# Recognition of D-ribose pyranase by an antibody Fv

D-ribose pyranase is a bacterial enzyme that interconverts the pyranose and furanose forms of ribose.

Target sequence: MKKTTLLNSEISRIVAECGHKDLLVIADSGLPVPENTKRIDIALSPGIPSFLETLKAVLSELGVEKAYIAKEMIDKNNELYLEVTKLLQDKIIIIDHEKLKEMSKMSKAVIRTGEFTSFANIILQSGVEF

The site considered here spanned strands, helices and loops, with the hydrophobic strand residues Y68 and I92 to I95 lying among lysines and acidic side chains.

Starting Fv: VH: QVQLQESGPGLVKPSETLSLTCTVSGFSDSLPDLHWVRQAPGKGLEWLGVIFGGELKDYNTPFTSRLTISVDTSKNQFSLKLSSVTAADTAVYYCARQKYTWLLHWGQGTLVTVSS VL: EIVLTQSPDFQSVTPKEKVTITCRASQSVYIFLHWYQQKPDQSPKLLIKHATTLQSGIPSRFSGSGSGTDFTLTINSLEAEDAATYYCQQYVSYPSTFGQGTKLEIK

Folding the sequences together gives this model.
């Protein structure tokens, strides 16, 4: 039976290209994307696609060993933080937003969603696929 | 069961470089996010820095010019180098593994004395 | 930098007494305040995470409370083995910082 959750061909390609320890960012509509970092812009309209739906689709194809989120997500977007913890549990590492932006410069790509709620950003570190 | 063990010389002369290694075992899925913390005799804990994901480093401000944290992924070994040491750098040095925002696993610590 | 100030610096205590240690942060650390116990010649050991959550294997006589800037560690019935130095810690903002420590000794 074919898995059909992730249909975007560019994201599917990036996920397939991720090696062990490669970083992939899923961002809200406002995160600055570094000039020298690949940008996959999927934002259609405010809120579409959402950060959470995008995250779920990527996780269906990408094995993740760690995930980094900003402490500001916990304070300023607590509902999203709770949903993220349901998906990733003890793989989550919390850093401040400025460090998250710095780390995004080392990513393979930044997937920009239509998410308009604040601090809705995650850095996924690829693990060993099974 | 994650285990961390610090190693290195116990005595370092002033102006030289302090070099320590933290060896991590029992960790099954990735390199840890690893911190270095020190404690001068009779004093409190002082955070030195961290290496996230084997790549991103963050150093406490007083140490940014003297401190280097690195990792050798083939050996699961983390290193600390502190240059131009003085007697004020005499301390027990710990490595510690971060989970969420807390330091869950600690090494036993190694005393480094800076003395002529 | 977020400064964590503990009180008291030192306390001589009698077994079975209730002991209270405070930690005040110079800015909000939300719930991301953690407590460690360090016995003589040992490494620090995590006691309380996220201000109130007991780490696995820690006796229930230890408890934590607070959020924002004011936090408390409580030992409800002190045992002789609890003689140690206690530290609070945060890493929600660069750099990570520790409180100066509170030393408990058995009277």
């Amino acid at each position: 039976m074919k898995k059909t959750t992730l249909l975007n061909s560019e994201i599917s390609r990036i996920v397939a290209e991720c090696g062990h320890k490669d970083l992939l960012v899923i961002a809200d509509s406002g995160l600055p994307v570094p000039e020298n970092t690949k940008r996959i812009d999927i934002a259609l309209s405010p809120g579409i696609p959402s950060f959470l739906e995008t995250l779920k689709a990527v996780l269906s194809e990408l094995g993740v060993e760690k995930a980094y989120i900003a402490k500001e997500m916990i304070d300023k977007n607590n509902e999203l933080y709770l949903e993220v913890t349901k998906l990733l549990q003890d793989k989550i590492i919390i850093i401040d937003h400025e460090k998250l932006k710095e780390m995004s410069k080392m990513s393979k790509a930044v997937i920009r969603t239509g998410e308009f709620t604040s601090f809705a950003n995650i850095i996924l570190q690829s693990g060993v696929e099974f | 069961q994650v285990q961390l063990q610090e190693s290195g010389p116990g005595l370092v002369k002033p102006s030289e470089t302090l070099s320590l290694t933290c060896t991590v075992s029992g960790f099954s899925d990735s390199l840890p996010d690893l911190h270095w913390v020190r404690q001068a005799p009779g004093k409190g804990l002082e955070w030195l820095g961290v290496i996230f994901g084997g790549e991103l480093k963050d150093y406490n401000t007083p140490f940014t010019s003297r401190l280097t944290i690195s990792v050798d992924t083939s050996k699961n070994q983390f290193s600390l180098k502190l240059s131009s040491v003085t007697a004020a750098d005499t301390a027990v040095y710990y490595c510690a593994r971060q989970k969420y925002t807390w330091l869950l696993h600690w090494g036993q610590g190694t005393l480094v004395t800076v003395s002529s | 930098e977020i400064v964590l100030t503990q009180s008291p610096d030192f306390q001589s205590v009698t077994p079975k007494e209730k002991v209270t240690i405070t930690c005040r942060a110079s800015q909000s650390v939300y719930i991301f305040l953690h407590w460690y116990q360090q016995k003589p010649d040992q490494s620090p050991k995590l006691l309380i995470k996220h201000a109130t959550t007991l780490q696995s294997g820690i006796p229930s006589r230890f408890s934590g409370s607070g959020s924002g800037t004011d936090f408390t560690l409580t030992i409800n019935s002190l045992e002789a083995e609890d003689a140690a130095t206690y530290y609070c810690q945060q890493y929600v903002s660069y750099p990570s910082t520790f409180g100066q420590g509170t030393k408990l000794e058995i009277k």

Binder residues carry the prefix H: (heavy chain) or L: (light chain) and are numbered sequentially along each chain; target residues have no prefix. Every structure and every effect on binding was computed, not measured. Each design was made from, and compared with, the best one so far, called the reference.

## 1. Q to R at position H:98

The starting Fv had no reliable placement on the target, so the partners of H:Q98, in CDR-H3, were unknown. Arginine, when placed here, shifted predicted binding unfavorably. The placement remained uncertain, leaving no contacts to explain the loss.

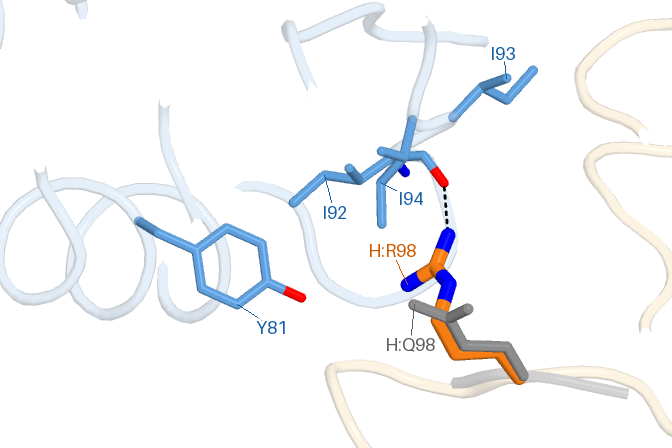
Q to R at H:98 near Y81 and I92 to I94, with the old side chain gray, the new one orange and target residues blue. Dashes in these pictures mark polar contacts in a single prediction; the text counts only contacts that most of the models share.

## 2. T to V at position H:101

H:T101, also in CDR-H3, likewise had no assignable partners. Given valine, which trades a hydroxyl for a methyl group, the binder was expected to bind worse. Again no dependable complex emerged to suggest why.

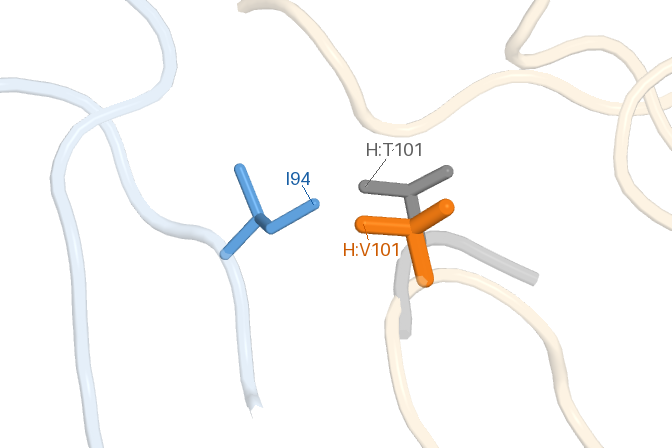
T to V at H:101, with target I94.

## 3. P to Q at position H:32

The contacts of H:P32, in CDR-H1, were also undefined. Glutamine rendered the modelled binder far stickier toward the target. The Fv now adopted a defined pose, with H:Q32 hydrogen-bonded to K66 and Q125. An amide suits these polar partners, though removing proline's backbone constraint may also have helped. This design became the reference.

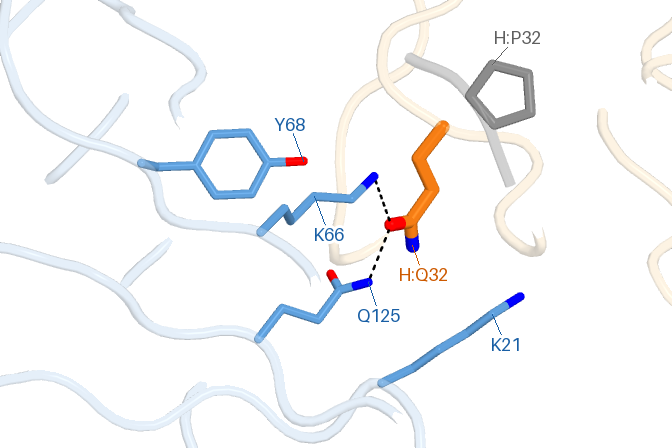
P to Q at H:32, with target K21, K66, Y68 and Q125.

## 4. F to Y at position L:32

L:F32, in CDR-L1, rested against K71 and I74. The tyrosine variant was predicted to perform on par with the reference. Its ring met I94 and it hydrogen-bonded to Y81, while H:D58 lost contact with K99. Gains and losses plausibly cancelled, and phenylalanine stayed.

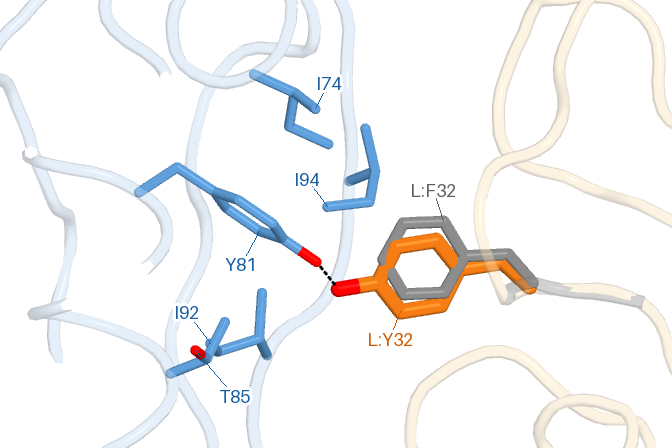
F to Y at L:32, with target I74, Y81 and I94.

## 5. K to M at position H:99

H:K99, in CDR-H3, only grazed D90, I92 and I93. Methionine, placed in the reference, left computed binding where it was. It lay against D90, and H:Q32 lost its bond to K66. The lysine's charge apparently mattered little, and the mutation was not kept.

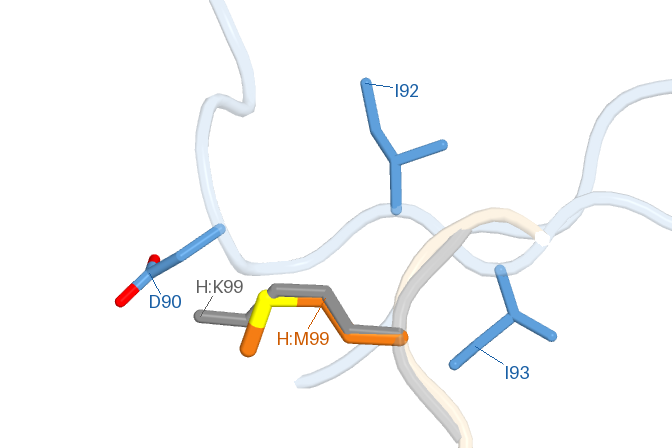
K to M at H:99, with target D90, I92 and I93.

## 6. F to G at position H:52

H:F52, in CDR-H2, covered Y68, I93 and I95. Given glycine, the binder was expected to bind about as well. The ring's contacts vanished, as did those of H:Q32 with K66, H:G53 with Y68 and H:D58 with K99. Compensation may have come from H:D29, which met E65 and formed a salt bridge with K66, and from H:S30, which reached K21. The reference stood.

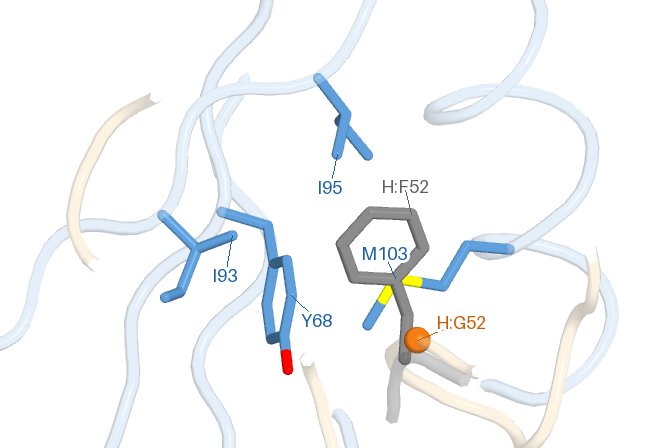
F to G at H:52, with target Y68, I93, I95 and M103.

## 7. Q to W at position H:32 and K to R at position H:99

H:Q32 hydrogen-bonded to K66 and Q125, while H:K99 skimmed D90, I92 and I93. Together, tryptophan and arginine made the modelled binder far less sticky. H:R99 formed a salt bridge with D90 and H:D29 met E65, but H:W32 scarcely reached K66. A bulky indole may suit this polar spot poorly, although neither mutation was tested alone.

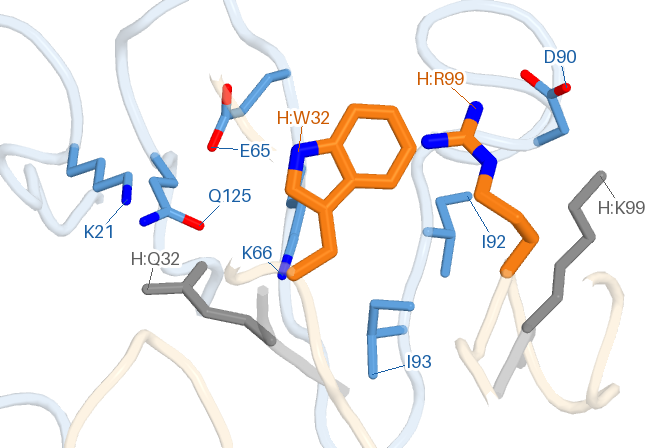
Q to W at H:32 and K to R at H:99, with target K66, D90 and Q125.

## 8. I to V at position L:31 and F to Y at position L:32

In CDR-L1, L:I31 brushed I74, and L:F32 lay against K71 and I74. The double variant was predicted to roughly match the reference. L:V31 had no lasting contact, while L:Y32 hydrogen-bonded to Y81 and leaned on it and I94. Since tyrosine alone had also been neutral, the isoleucine's extra carbon seemed dispensable. Neither mutation was retained.

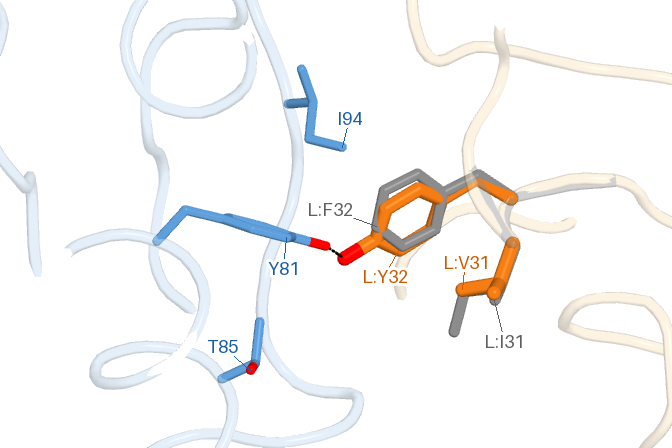
I to V at L:31 and F to Y at L:32, with target Y81, T85 and I94.

## 9. D to I at position H:29

H:D29, in CDR-H1, lightly touched the target's H20, K21 and E65. Placing isoleucine here shifted predicted binding unfavorably. It found no steady partner, and the Fv moved. H:L31 gained contacts with K21 and K66, and H:Y100 with K91, but H:Q32 lost both hydrogen bonds and H:D33 left I93. A hydrophobic side chain probably fitted this charged patch poorly.

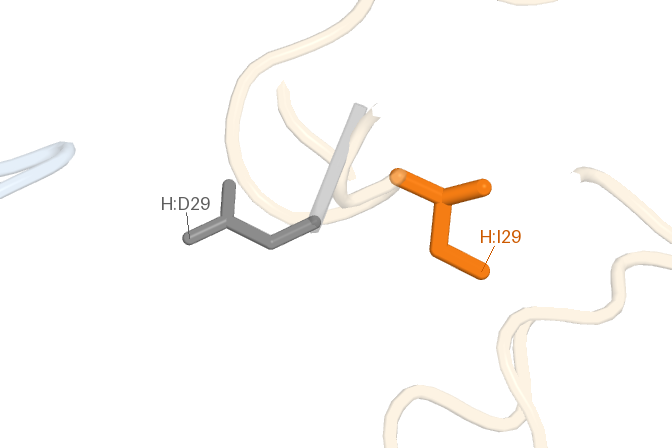
D to I at H:29, with no target residue near enough to be drawn.

## 10. D to E at position H:33 and V to H at position L:92

H:D33, in CDR-H1, formed a salt bridge with K66, hydrogen-bonded to Y68 and touched I93. L:V92, in CDR-L3, rested on K71. Given glutamate and histidine, the binder was expected to bind far worse.

H:E33 kept the same partners, and L:H92 made a backbone hydrogen bond to K71. New contacts joined H:L31 to K66, H:E55 to M106 and H:K99 to D90, but H:Q32 lost both bonds and H:F52 left Y68. The larger side chains may have disturbed the fit, though their effects could not be separated.

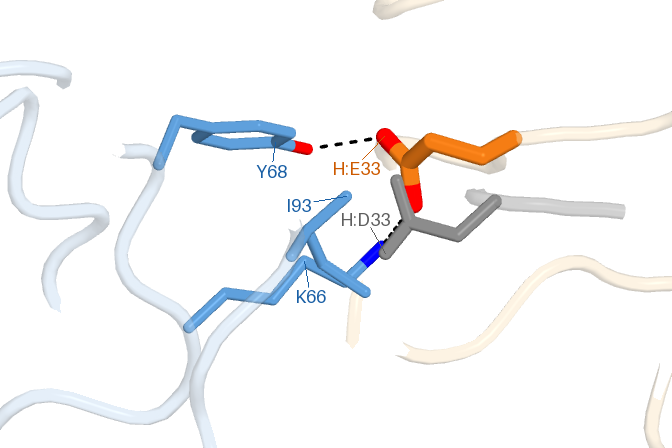
D to E at H:33, with target K66, Y68 and I93.

## 11. L to V at position H:56 and A to G at position L:51

H:L56, in CDR-H2, lay on the helical residues K99, E102 and M103, whereas L:A51, in CDR-L2, had no stable contact. Valine and glycine together rendered the modelled binder stickier.

H:V56 kept all three partners, and L:G51 gained none. The Fv shifted, bringing H:E55 onto M106, H:Y100 onto K91 and H:K57 into a backbone hydrogen bond with K99. H:Q32 lost both bonds, and H:D33 left I93. The smaller residues may have allowed better seating against the helix, but neither could be credited alone. Both entered the new reference.

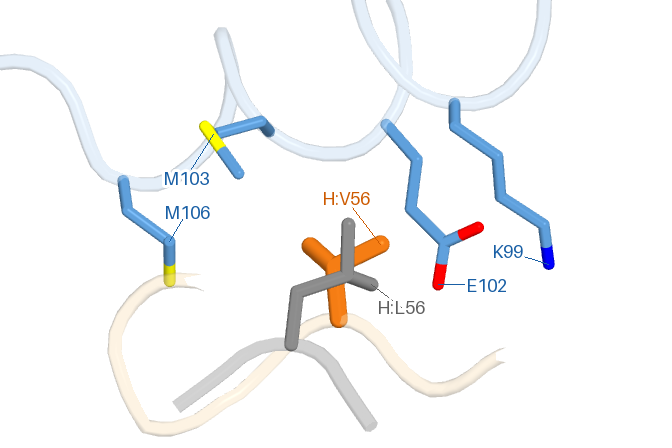
L to V at H:56, with target K99, E102, M103 and M106.

## 12. F to R at position L:32

L:F32 now lay against I74 and I94. The arginine variant was predicted to perform far worse than the reference. L:R32 hydrogen-bonded to Y81 and leaned on it and I94, while L:V92 lost I94. H:Q32 regained Q125, and H:F52 regained Y68 and I93. Tyrosine had earlier made similar contacts without penalty, so the likely cost was losing the ring or placing a charge beside isoleucines.

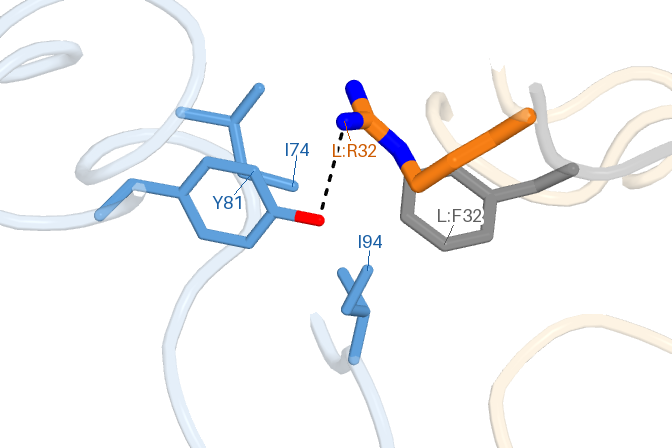
F to R at L:32, with target I74, Y81 and I94.

## 13. Y to M at position L:91

L:Y91, in CDR-L3, made only glancing contact with I94. Methionine, when placed in the reference, shifted computed binding favorably. It touched I94 just as lightly, but H:Q32 recovered its bond to Q125, and H:F52 settled on Y68 and I93. The benefit was probably indirect, with a slimmer, flexible side chain letting nearby loops adjust. This design became the reference.

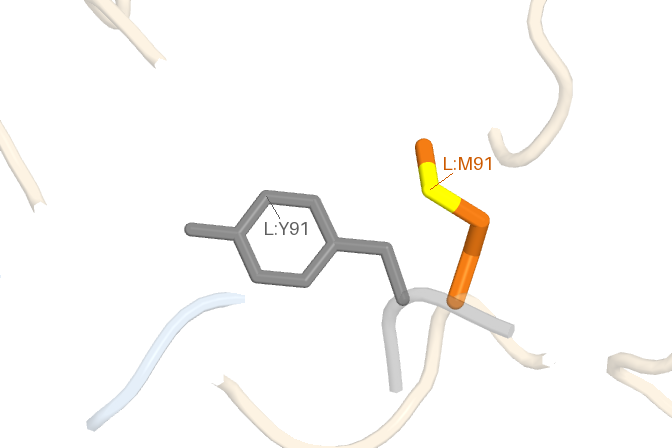
Y to M at L:91, with no target residue near enough to be drawn.

## 14. Y to H at position L:30

L:Y30, in CDR-L1, rested on I74 and hydrogen-bonded to D75. Given histidine, the binder was expected to bind much as before. Both contacts persisted, and H:F52 reached M103. Either polar ring apparently served, and tyrosine stayed.

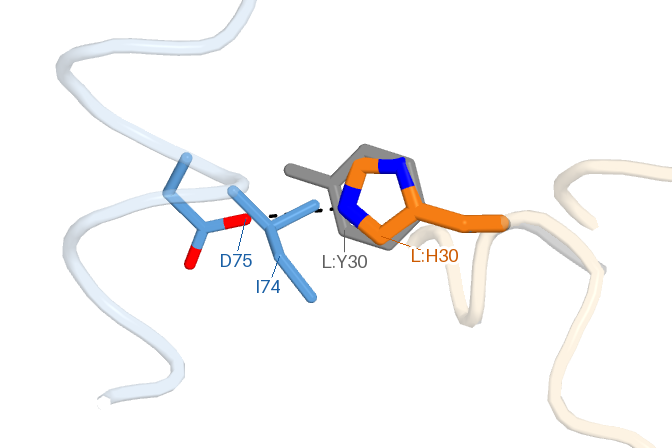
Y to H at L:30, with target I74 and D75.

## 15. Y to F at position L:94

L:Y94, in CDR-L3, grazed I94 and D96. Phenylalanine left the modelled binder about as sticky as before. It brushed those residues and I95, while L:H50 met D90 and H:F52 left Y68. The hydroxyl seemed to contribute little, and the reference stood.

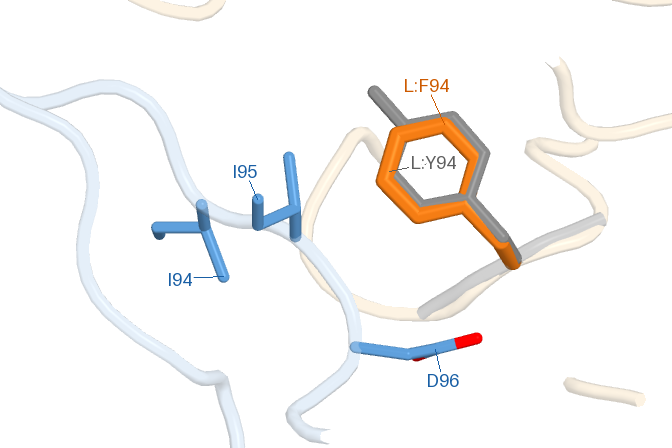
Y to F at L:94, with target I94, I95 and D96.

## The resulting design and the target's preferences

Design 13 was the best overall, with predicted binding far better than that of the starting Fv. It carried P to Q at H:32, L to V at H:56, A to G at L:51 and Y to M at L:91.

Final Fv: VH: QVQLQESGPGLVKPSETLSLTCTVSGFSDSLQDLHWVRQAPGKGLEWLGVIFGGEVKDYNTPFTSRLTISVDTSKNQFSLKLSSVTAADTAVYYCARQKYTWLLHWGQGTLVTVSS VL: EIVLTQSPDFQSVTPKEKVTITCRASQSVYIFLHWYQQKPDQSPKLLIKHGTTLQSGIPSRFSGSGSGTDFTLTINSLEAEDAATYYCQQMVSYPSTFGQGTKLEIK

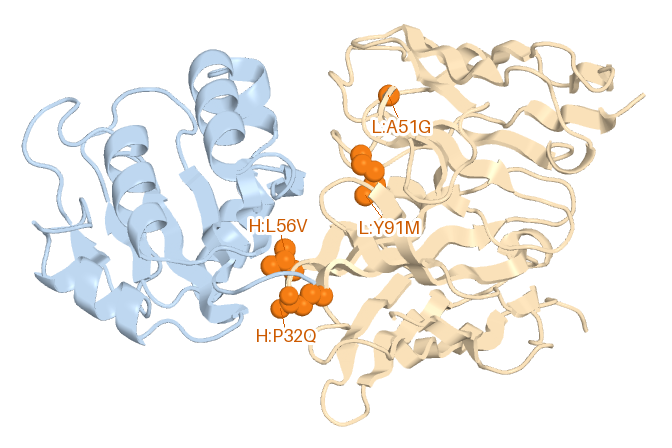
The whole final complex, with the target pale blue, the binder pale orange and side chains that differ from the start as orange spheres.

The predictions favored polar residues in CDR-H1: glutamine at H:32 bonding to K66 and Q125, aspartate at H:29 pairing with K21, and aspartate at H:33 engaging K66 and Y68. They also favored valine at H:56, tested only alongside glycine at L:51, within the H:55 to H:58 stretch that met the target's helix. H:Y100 covered D90, K91 and E129, and H:F52 covered Y68, I93 and I95, although glycine was tolerated at H:52 in an earlier reference.

On the light chain, the predictions favored a hydrogen-bonding ring at L:30, an uncharged aromatic at L:32 and methionine over tyrosine at L:91, with L:V92 and L:S93 resting on K71.

They disfavored proline at H:32, isoleucine at H:29, arginine at L:32 and the paired enlargements of designs 7 and 10, as well as arginine at H:98 and valine at H:101 in the starting Fv. An added hydrogen bond or salt bridge did not by itself ensure better predicted binding.